# Design review: a minibinder for an HTH asnC-type domain-containing protein

Target, an HTH asnC-type domain-containing protein: MDQIDLKLIELLRRDARVSISEISSRLNISRATVRARMKKLEKKGVIRGYSIILHNDKTDNFIRGIMMIEVDRHNADRVADILSAFPEVDFIHTTNGRFDLIIELKTQNLAEFDTILRNIRLVSGIKASETHLLLATRRAVLKSR

Starting binder: SPSLILRYRLPDPENGIDSATLVLRDADGRETVLASARWRKGDSDAPYREVVRAFLALAEVLRRQ

Backbone model:
């Protein structure tokens, strides 16, 4: 992945609806080159998809939480693999310090959150955890220009 | 602003006693234990479920504010 691809990705990060013409102009490459590079990035799975961001109080009623997990020695990869299979686990992060993993949970309601807490507790190799329910989320929005 | 934290610990895999603790942490970092449970491996986990129920009920109250 070269510098032109990185700049193209950065433009798309700011505004995924940016036109081919604008990308062509900003990167000083032909429109045909822009299309070919975007198609290649998508085909290779470097760009996995596009999504929209909505205001939380209108459409996003998900229950979100963060769980920090301490695992038994030598178990972090196995535990992370097991946790990745749960649909309620949105992200898994490896970290250092007292905890080995930080996971982000997303469920449709509190009953599902209760269920995933129980299911995670049953995973072999977990010594301890701390769970925080996320009460509100503020988004950093990149300014156009 | 205060934080609501659910802690779980499995102290010993052989015959350990599991524990769960619901904690309120204030802006100064002071922690107050609101509920706690301990149970042995093989016993009912009803004490754990009570602590989690308290966690979720209180978290729902805070989320609606």
């Amino acid at each position: 992945m070269d510098q032109i691809d990185l700049k193209l990705i950065e433009l798309l990060r700011r505004d995924a609806r940016v036109s081919i013409s604008e990308i062509s102009s900003r990167l000083n490459i032909s429109r045909a080159t822009v299309r070919a590079r975007m198609k290649k990035l998508e085909k290779k799975g470097v760009i996995r998809g596009y999504s929209i961001i909505l205001h939380n109080d209108k459409t996003d009623n998900f229950i979100r939480g963060i769980m920090m997990i301490e695992v038994d020695r030598h178990n972090a990869d196995r535990v992370a693999d097991i946790l990745s299979a749960f649909p309620e686990v949105d992200f898994i992060h490896t970290t250092n310090g007292r905890f080995d993993l930080i996971i982000e949970l997303k469920t449709q309601n509190l009953a599902e959150f209760d269920t995933i807490l129980r299911n995670i507790r049953l995973v072999s190799g977990i010594k301890a955890s701390e769970t925080h329910l996320l009460l509100a989320t503020r988004r950093a929005v990149l300014k156009s220009r | 602003s205060p934080s609501l934290i659910l802690r779980y610990r499995l102290p010993d895999p052989e015959n350990g006693i599991d524990s769960a603790t619901l904690v309120l942490r204030d802006a100064d970092g002071r922690e107050t234990v609101l509920a706690s449970a301990r149970w042995r491996k093989g016993d009912s986990d009803a004490p754990y479920r009570e602590v989690v129920r308290a966690f979720l009920a209180l978290a729902e109250v805070l989320r609606r504010q």

All structures and binding outcomes described here were computed, and none was measured.

## The first strand and the helix

Round 1 made two mutations in the starting binder, Leu6→Lys and Leu56→Met. Leu6, in the first strand, had shared a backbone hydrogen bond with the target's Thr131, while Leu56, in the helix, lay against target Phe113 and Asp114. Predicted binding was weaker, and the variant could not be placed reliably on the target. Neither mutation could be singled out, and the starting design remained the baseline.

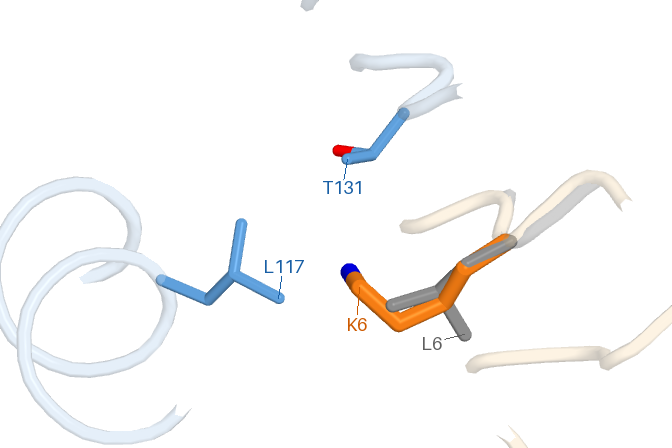
Leu6→Lys near target Leu117 and Thr131, with the old side chain in gray, the new one in orange and target residues in blue. The close-ups each come from a single predicted structure, whose polar contacts are dashed; the text goes by what most predictions agree on, which may be fewer bonds.

Round 2 tried Glu60→Asp at a helix position that touched the target's Leu110. Predicted affinity was higher, and Asp60 entered the baseline. The shorter side chain kept both the charge and the contact with Leu110, so the contacts did not explain the gain.

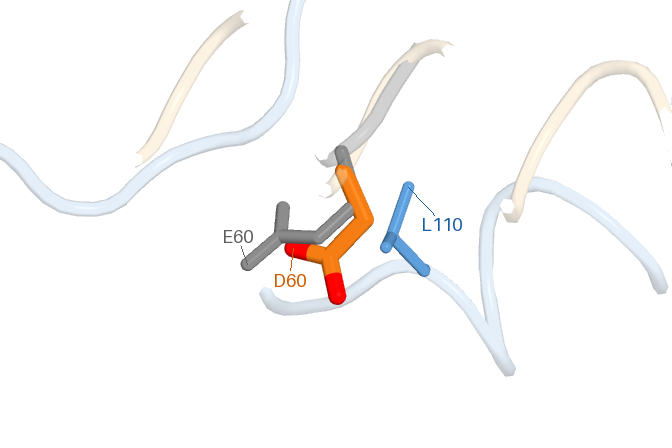
Glu60→Asp beside target Leu110.

Round 3 paired Tyr8→Trp with Arg49→Pro. Tyr8, in the first strand, rested on target Arg121 and made a backbone hydrogen bond with target Ser129; Arg49, in the helix, touched the like-charged target Arg118. The modelled interface deteriorated. Trp8 kept the old contacts and, along with binder Arg9, reached target Ala128, while Pro49 only grazed Arg118. Any relief from charge repulsion may have been outweighed by the larger ring or by proline straining the helix.

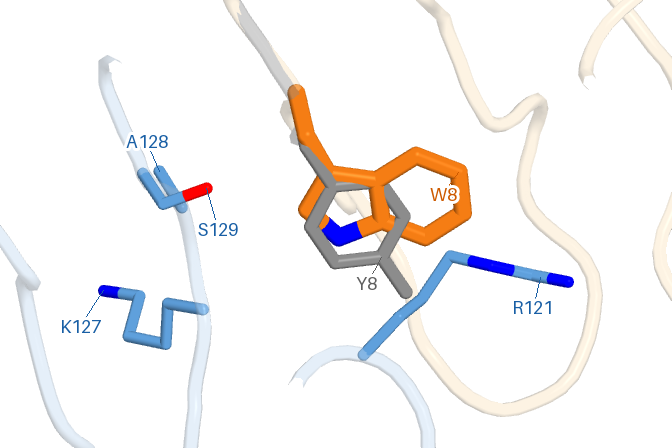
Tyr8→Trp among target Arg121, Lys127, Ala128 and Ser129.

Round 4 combined Ala59→Ser with the reversion Asp60→Glu, at helix positions facing target Leu133 and Leu110, respectively. Predicted affinity was about the same, so the baseline stood. Both contacts survived. Serine's small size may have made it tolerable, although its effect could not be separated from that of the reversion.

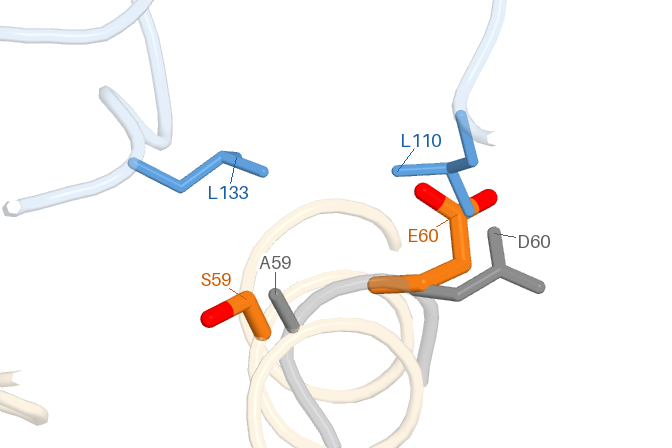
Ala59→Ser and Asp60→Glu with target Leu110 and Leu133.

In round 5, Phe55→Tyr added a hydroxyl to a helix residue nestled against target Leu117 and Thr131. The variant was expected to be a weaker binder. Tyr55 retained that packing and hydrogen-bonded to the backbone of target Thr131 and Leu133. Elsewhere, binder Trp39 met target Arg121, and binder Asp45 formed a salt bridge with target Arg118. Burying a hydroxyl in this largely nonpolar patch may have cost more than the new bonds returned.

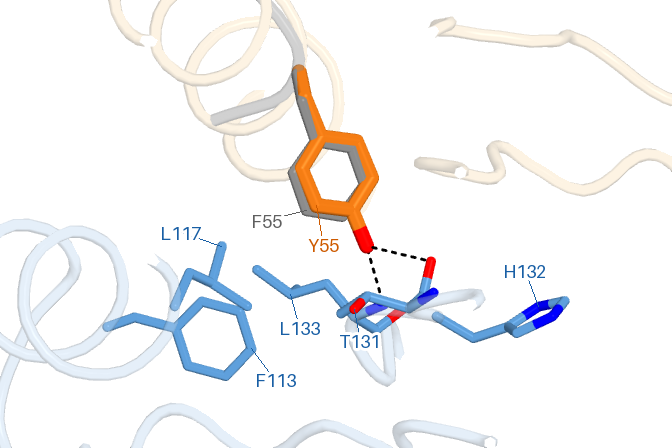
Phe55→Tyr among target Phe113, Leu117, Thr131, His132 and Leu133.

## Strand pairing and the patch around target Leu133

Round 6 tested Arg7→His in the first strand, where the arginine lay along target Glu130 and formed a salt bridge with it. Predicted affinity fell. His7 still touched Glu130 and hydrogen-bonded to it, while binder Arg9 and Phe55 picked up contacts with target Ala128 and Leu133, respectively. A shorter, mostly neutral side chain was probably a poor substitute for the charge pair.

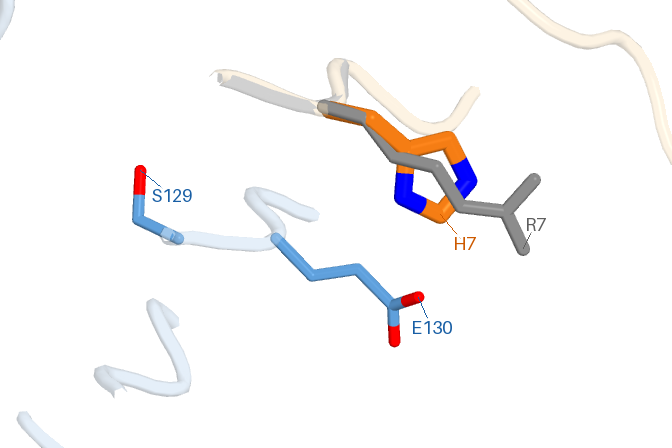
Arg7→His near target Ser129 and Glu130.

Round 7 introduced Leu6→Pro and Leu62→Trp. Leu6 supplied the backbone bond to target Thr131, and Leu62, late in the helix, leaned on target Leu135. Predicted binding was far weaker, and no dependable bound arrangement emerged. Proline lacks the backbone NH used in strand pairing, which made it a plausible cause, but the bulky tryptophan could also have contributed.

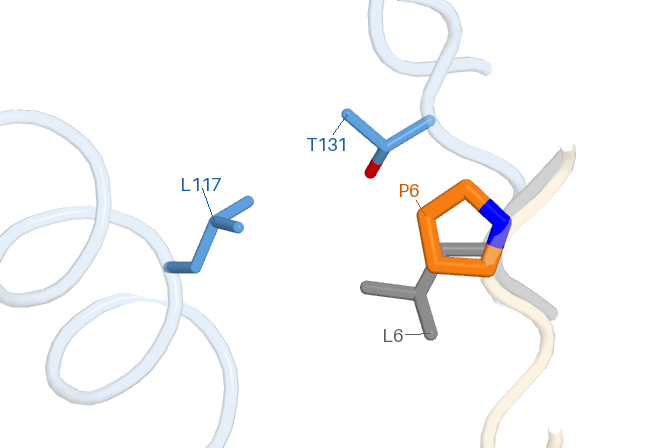
Leu6→Pro near target Leu117 and Thr131.

Round 8 made the single mutation Leu4→Lys in the first strand, where the leucine only brushed target Thr131, His132 and Leu133. Predicted affinity dropped sharply, and the binder's position on the target became uncertain. Such faint contacts did not account for so large a loss. Leu4 may instead have supported the binder's own hydrophobic core, where a charge would be disruptive.

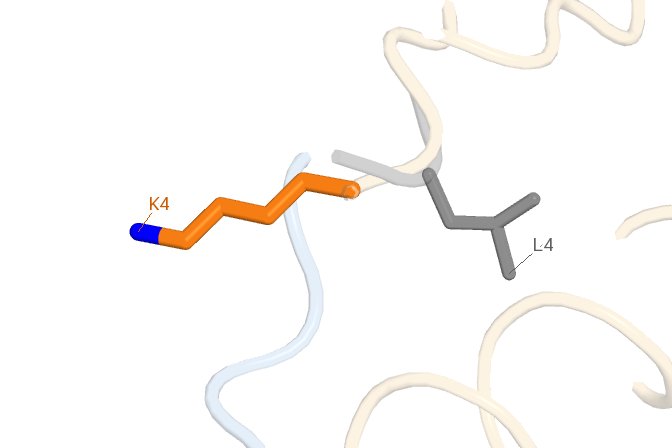
Leu4→Lys, with the variant laid onto the earlier design's pose and no target residue close enough to be drawn.

Round 9 tried Ala59→Val, enlarging the helix residue that met target Leu133. The modelled interface deteriorated. Val59 touched target Leu110 as well as Leu133, binder Phe55 and Leu62 gained contacts with target Phe113 and Leu133, respectively, and binder Arg49 no longer sat close to the charge of target Arg118. These apparent gains did not explain the result. Valine's branched side chain may have crowded the site or suited the helix less well than alanine or serine.

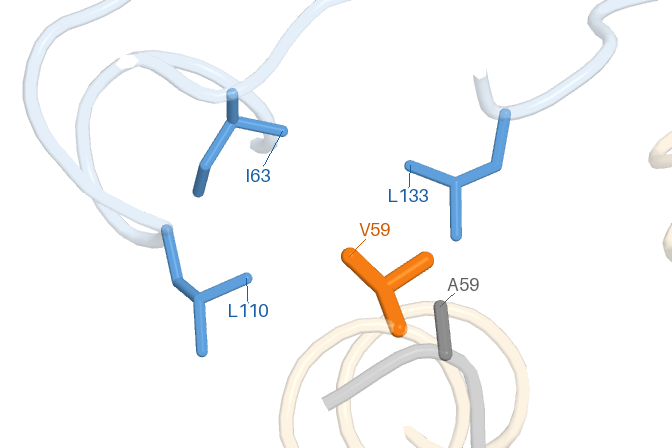
Ala59→Val with target Ile63, Leu110 and Leu133.

In round 10, Leu6→Asp altered the strand residue whose backbone paired with target Thr131. Predicted binding weakened. That hydrogen bond persisted, and binder Asp45 gained a salt bridge with target Arg118, so the side chain itself seemed to matter. Aspartate is a poor strand former and could not offer leucine's nonpolar packing.

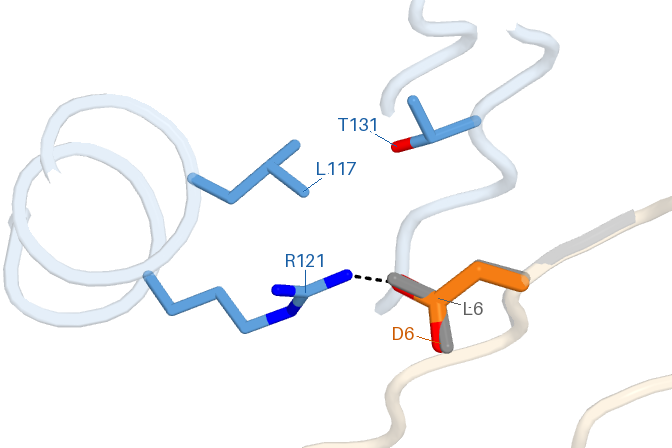
Leu6→Asp near target Leu117, Arg121 and Thr131.

## The loop by target Lys127 and the neighboring strands

Round 11 tested Leu10→Tyr in the loop after the binder's first strand, where Leu10 made a backbone hydrogen bond with target Lys127. Predicted affinity was essentially unchanged, and the baseline kept leucine. Tyr10 preserved the bond and also lay against Lys127, which suggested that there was room for a ring but little to gain from one.

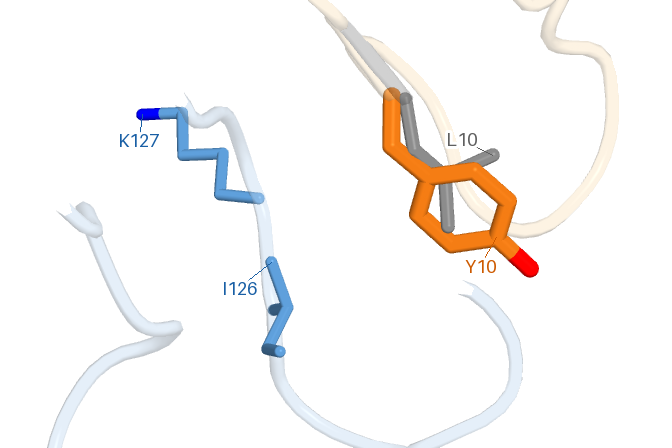
Leu10→Tyr beside target Ile126 and Lys127.

Round 12 joined Leu6→Gln with Arg7→Asn, changing the residue backbone-bonded to target Thr131 and the one salt-bridged to target Glu130. This variant was expected to bind more weakly. Gln6 kept the backbone bond and added contact with Thr131; Asn7 still touched Glu130, but the salt bridge was gone. Either mutation could have been responsible, since rounds 6 and 10 had shown each position to be sensitive.

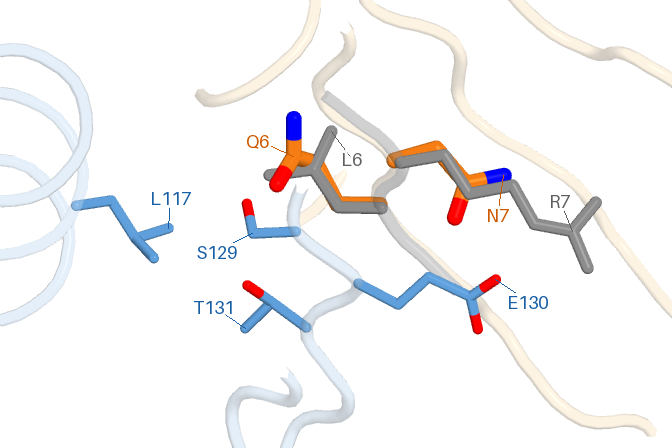
Leu6→Gln and Arg7→Asn with target Leu117, Ser129, Glu130 and Thr131.

Round 13 tried Leu10→Asn at the loop position held to target Lys127 through its backbone. The modelled interface improved, and Asn10 joined Asp60 in the baseline. The asparagine kept the backbone bond, touched Lys127 and added a hydrogen bond to the backbone of target Ile126. Tyrosine had also touched Lys127 without benefit, so the short amide's ability to reach the target backbone was the likelier reason.

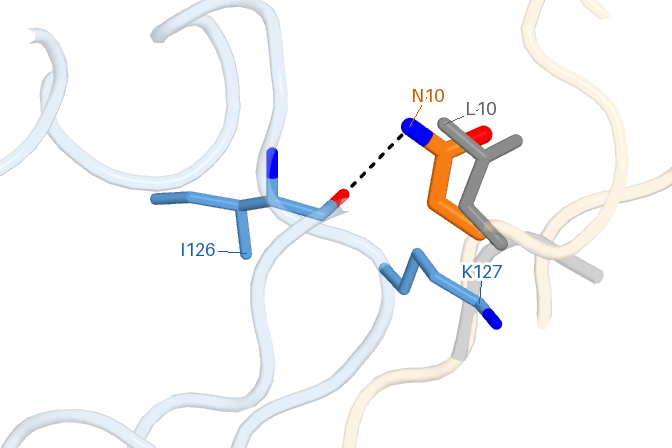
Leu10→Asn beside target Ile126 and Lys127.

Round 14 made Tyr8→Trp on its own, replacing the ring that rested on target Arg121 next to the backbone bond with target Ser129. Predicted affinity was lower. Trp8 kept both interactions and spread onto target Ile126, Lys127 and Ala128, but binder Asn10 lost its bond to Ile126 and its packing against Lys127. The larger ring may have crowded the neighboring loop. Round 3 had involved no Asn10, so a poor fit of tryptophan itself was also possible.

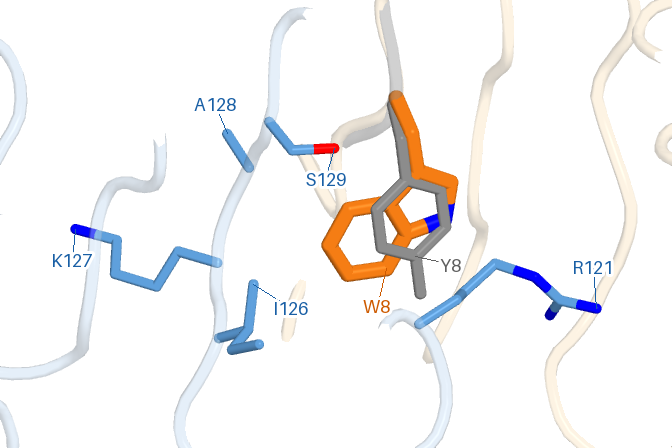
Tyr8→Trp among target Arg121, Ile126, Lys127, Ala128 and Ser129.

Round 15 tested Arg25→Leu in the binder's second strand, where the arginine had only glancing contact with target Glu130. Predicted binding hardly moved, and Arg25 stayed. Leu25 made no persistent contact with the target. The position appeared peripheral, perhaps because binder Arg7 already provided Glu130 with a partner.

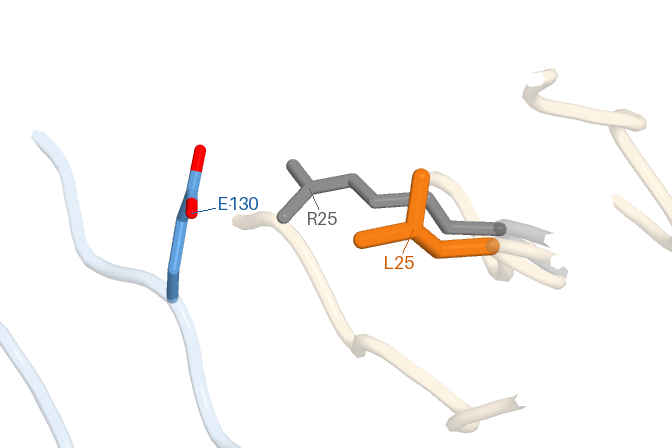
Arg25→Leu near target Glu130.

## Around target Arg118 and Arg121

In round 16, Tyr8→Arg replaced the aromatic residue that lay against target Arg121 and paired through its backbone with target Ser129. The result was expected to be a weaker binder. Arg8 kept both contacts but brought a positive charge close to Arg121, and binder Asn10 lost its bond to target Ile126. Repulsion probably contributed, and together with the tryptophan results this suggested that tyrosine suited the site in both size and charge.

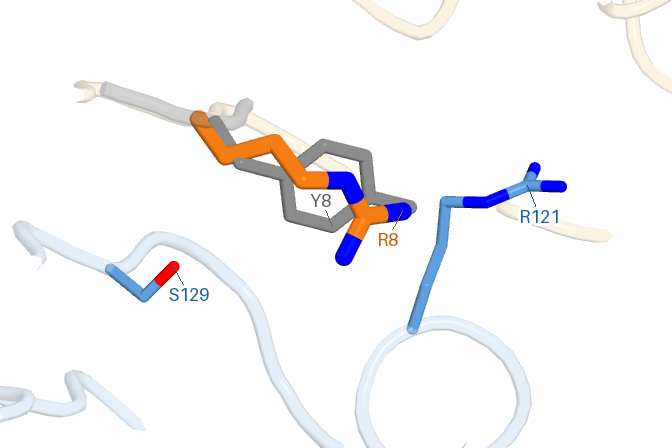
Tyr8→Arg with target Arg121 and Ser129.

Round 17 combined Arg9→Glu and Asp18→Glu. Arg9, in the first strand, had sat near the like-charged target Arg98, while Asp18, in the second, had no lasting target contact. Predicted binding was stronger, and both mutations were carried into the baseline. Glu9 only skimmed target Arg98, Lys127 and Ala128, whereas the longer Glu18 formed a salt bridge with target Arg121. Binder Asn10 lost its bond to target Ile126 and its packing against Lys127. Removing a repulsion and adding a charge pair could both have helped, but this round did not separate them.

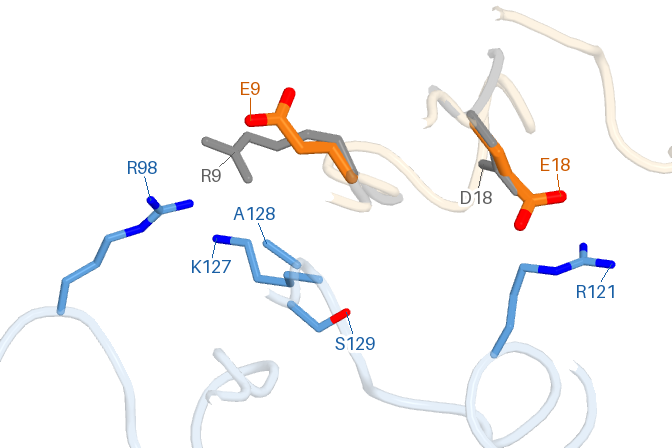
Arg9→Glu and Asp18→Glu with target Arg98, Arg121, Lys127, Ala128 and Ser129.

Round 18 made the mutation Glu18→Leu at the residue now bridged to target Arg121. Predicted affinity declined. Leu18 had no consistent contact with the target, and the salt bridge between binder Asp45 and target Arg118 also disappeared. This supported a real contribution from the acid at position 18, while leaving the value of Glu9 unresolved.

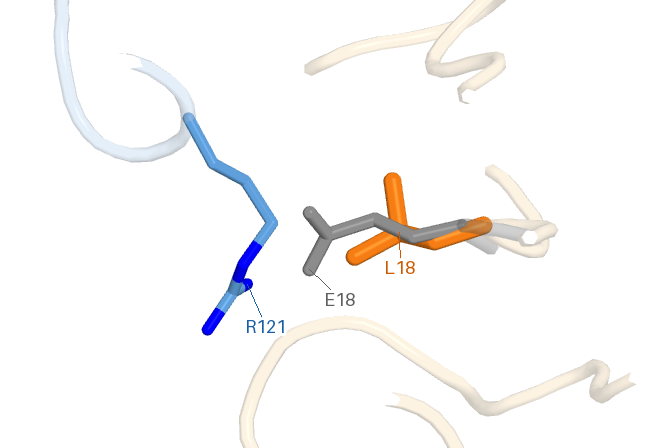
Glu18→Leu near target Arg121.

Round 19 tried Tyr48→Phe, removing the hydroxyl from a helix residue that lay against target Arg118 and Arg121. The modelled interface was about as good as before, so Tyr48 was retained. Phe48 kept both contacts and added target Leu117, while binder Val52 and Phe55 reached target Asp114 and His132, respectively. The ring, rather than its hydroxyl, seemed to do the work.

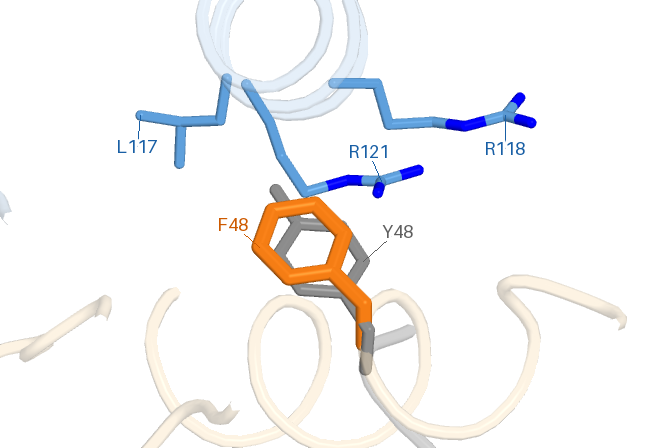
Tyr48→Phe with target Leu117, Arg118 and Arg121.

## The whole interface

The best design was the baseline from round 17, carrying Arg9→Glu, Leu10→Asn, Asp18→Glu and Glu60→Asp. Its predicted binding was far stronger than that of the starting design, and its interface was modelled with confidence.

Final binder: SPSLILRYENPDPENGIESATLVLRDADGRETVLASARWRKGDSDAPYREVVRAFLALADVLRRQ

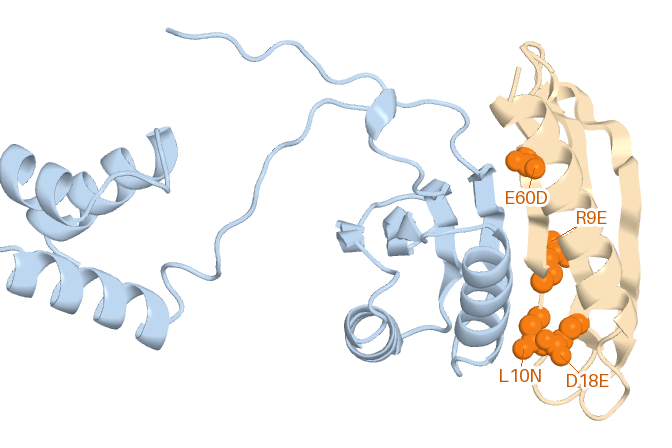
The whole final complex, with the target in pale blue, the binder in pale orange and the side chains that differ from the start as orange spheres.

The predictions favored a binder strand paired with the target's, through backbone bonds from binder positions 6, 8 and 10 to target Thr131, Ser129 and Lys127. Along it they favored leucine at 4 and 6, arginine at 7 opposite target Glu130, and tyrosine at 8. Asparagine did best at 10, although its extra bond to target Ile126 was absent from the final model.

Around target Arg118 and Arg121, they favored acids and aromatic rings: binder Glu18 and Asp45 formed salt bridges, while Tyr8, Trp39 and either tyrosine or phenylalanine at 48 supplied packing. Glutamate at 9, near target Arg98, fitted this preference but was never tested alone.

On the binder's helix, they favored phenylalanine at 55 against target Leu117 and Thr131, a small residue at 59 against target Leu133, and aspartate at 60 beside target Leu110. Binder Leu56 and Leu62 covered target Phe113 and Leu135, though neither was varied separately.

The changes to avoid, according to these predictions, were charges at binder positions 4 and 6, probably proline in the paired strand, tryptophan or arginine at 8, a hydroxyl on the ring at 55, valine at 59, and loss of the salt bridges from 7 and 18. Extra contacts alone were a poor guide, since several variants touched more of the target and still had lower predicted affinity.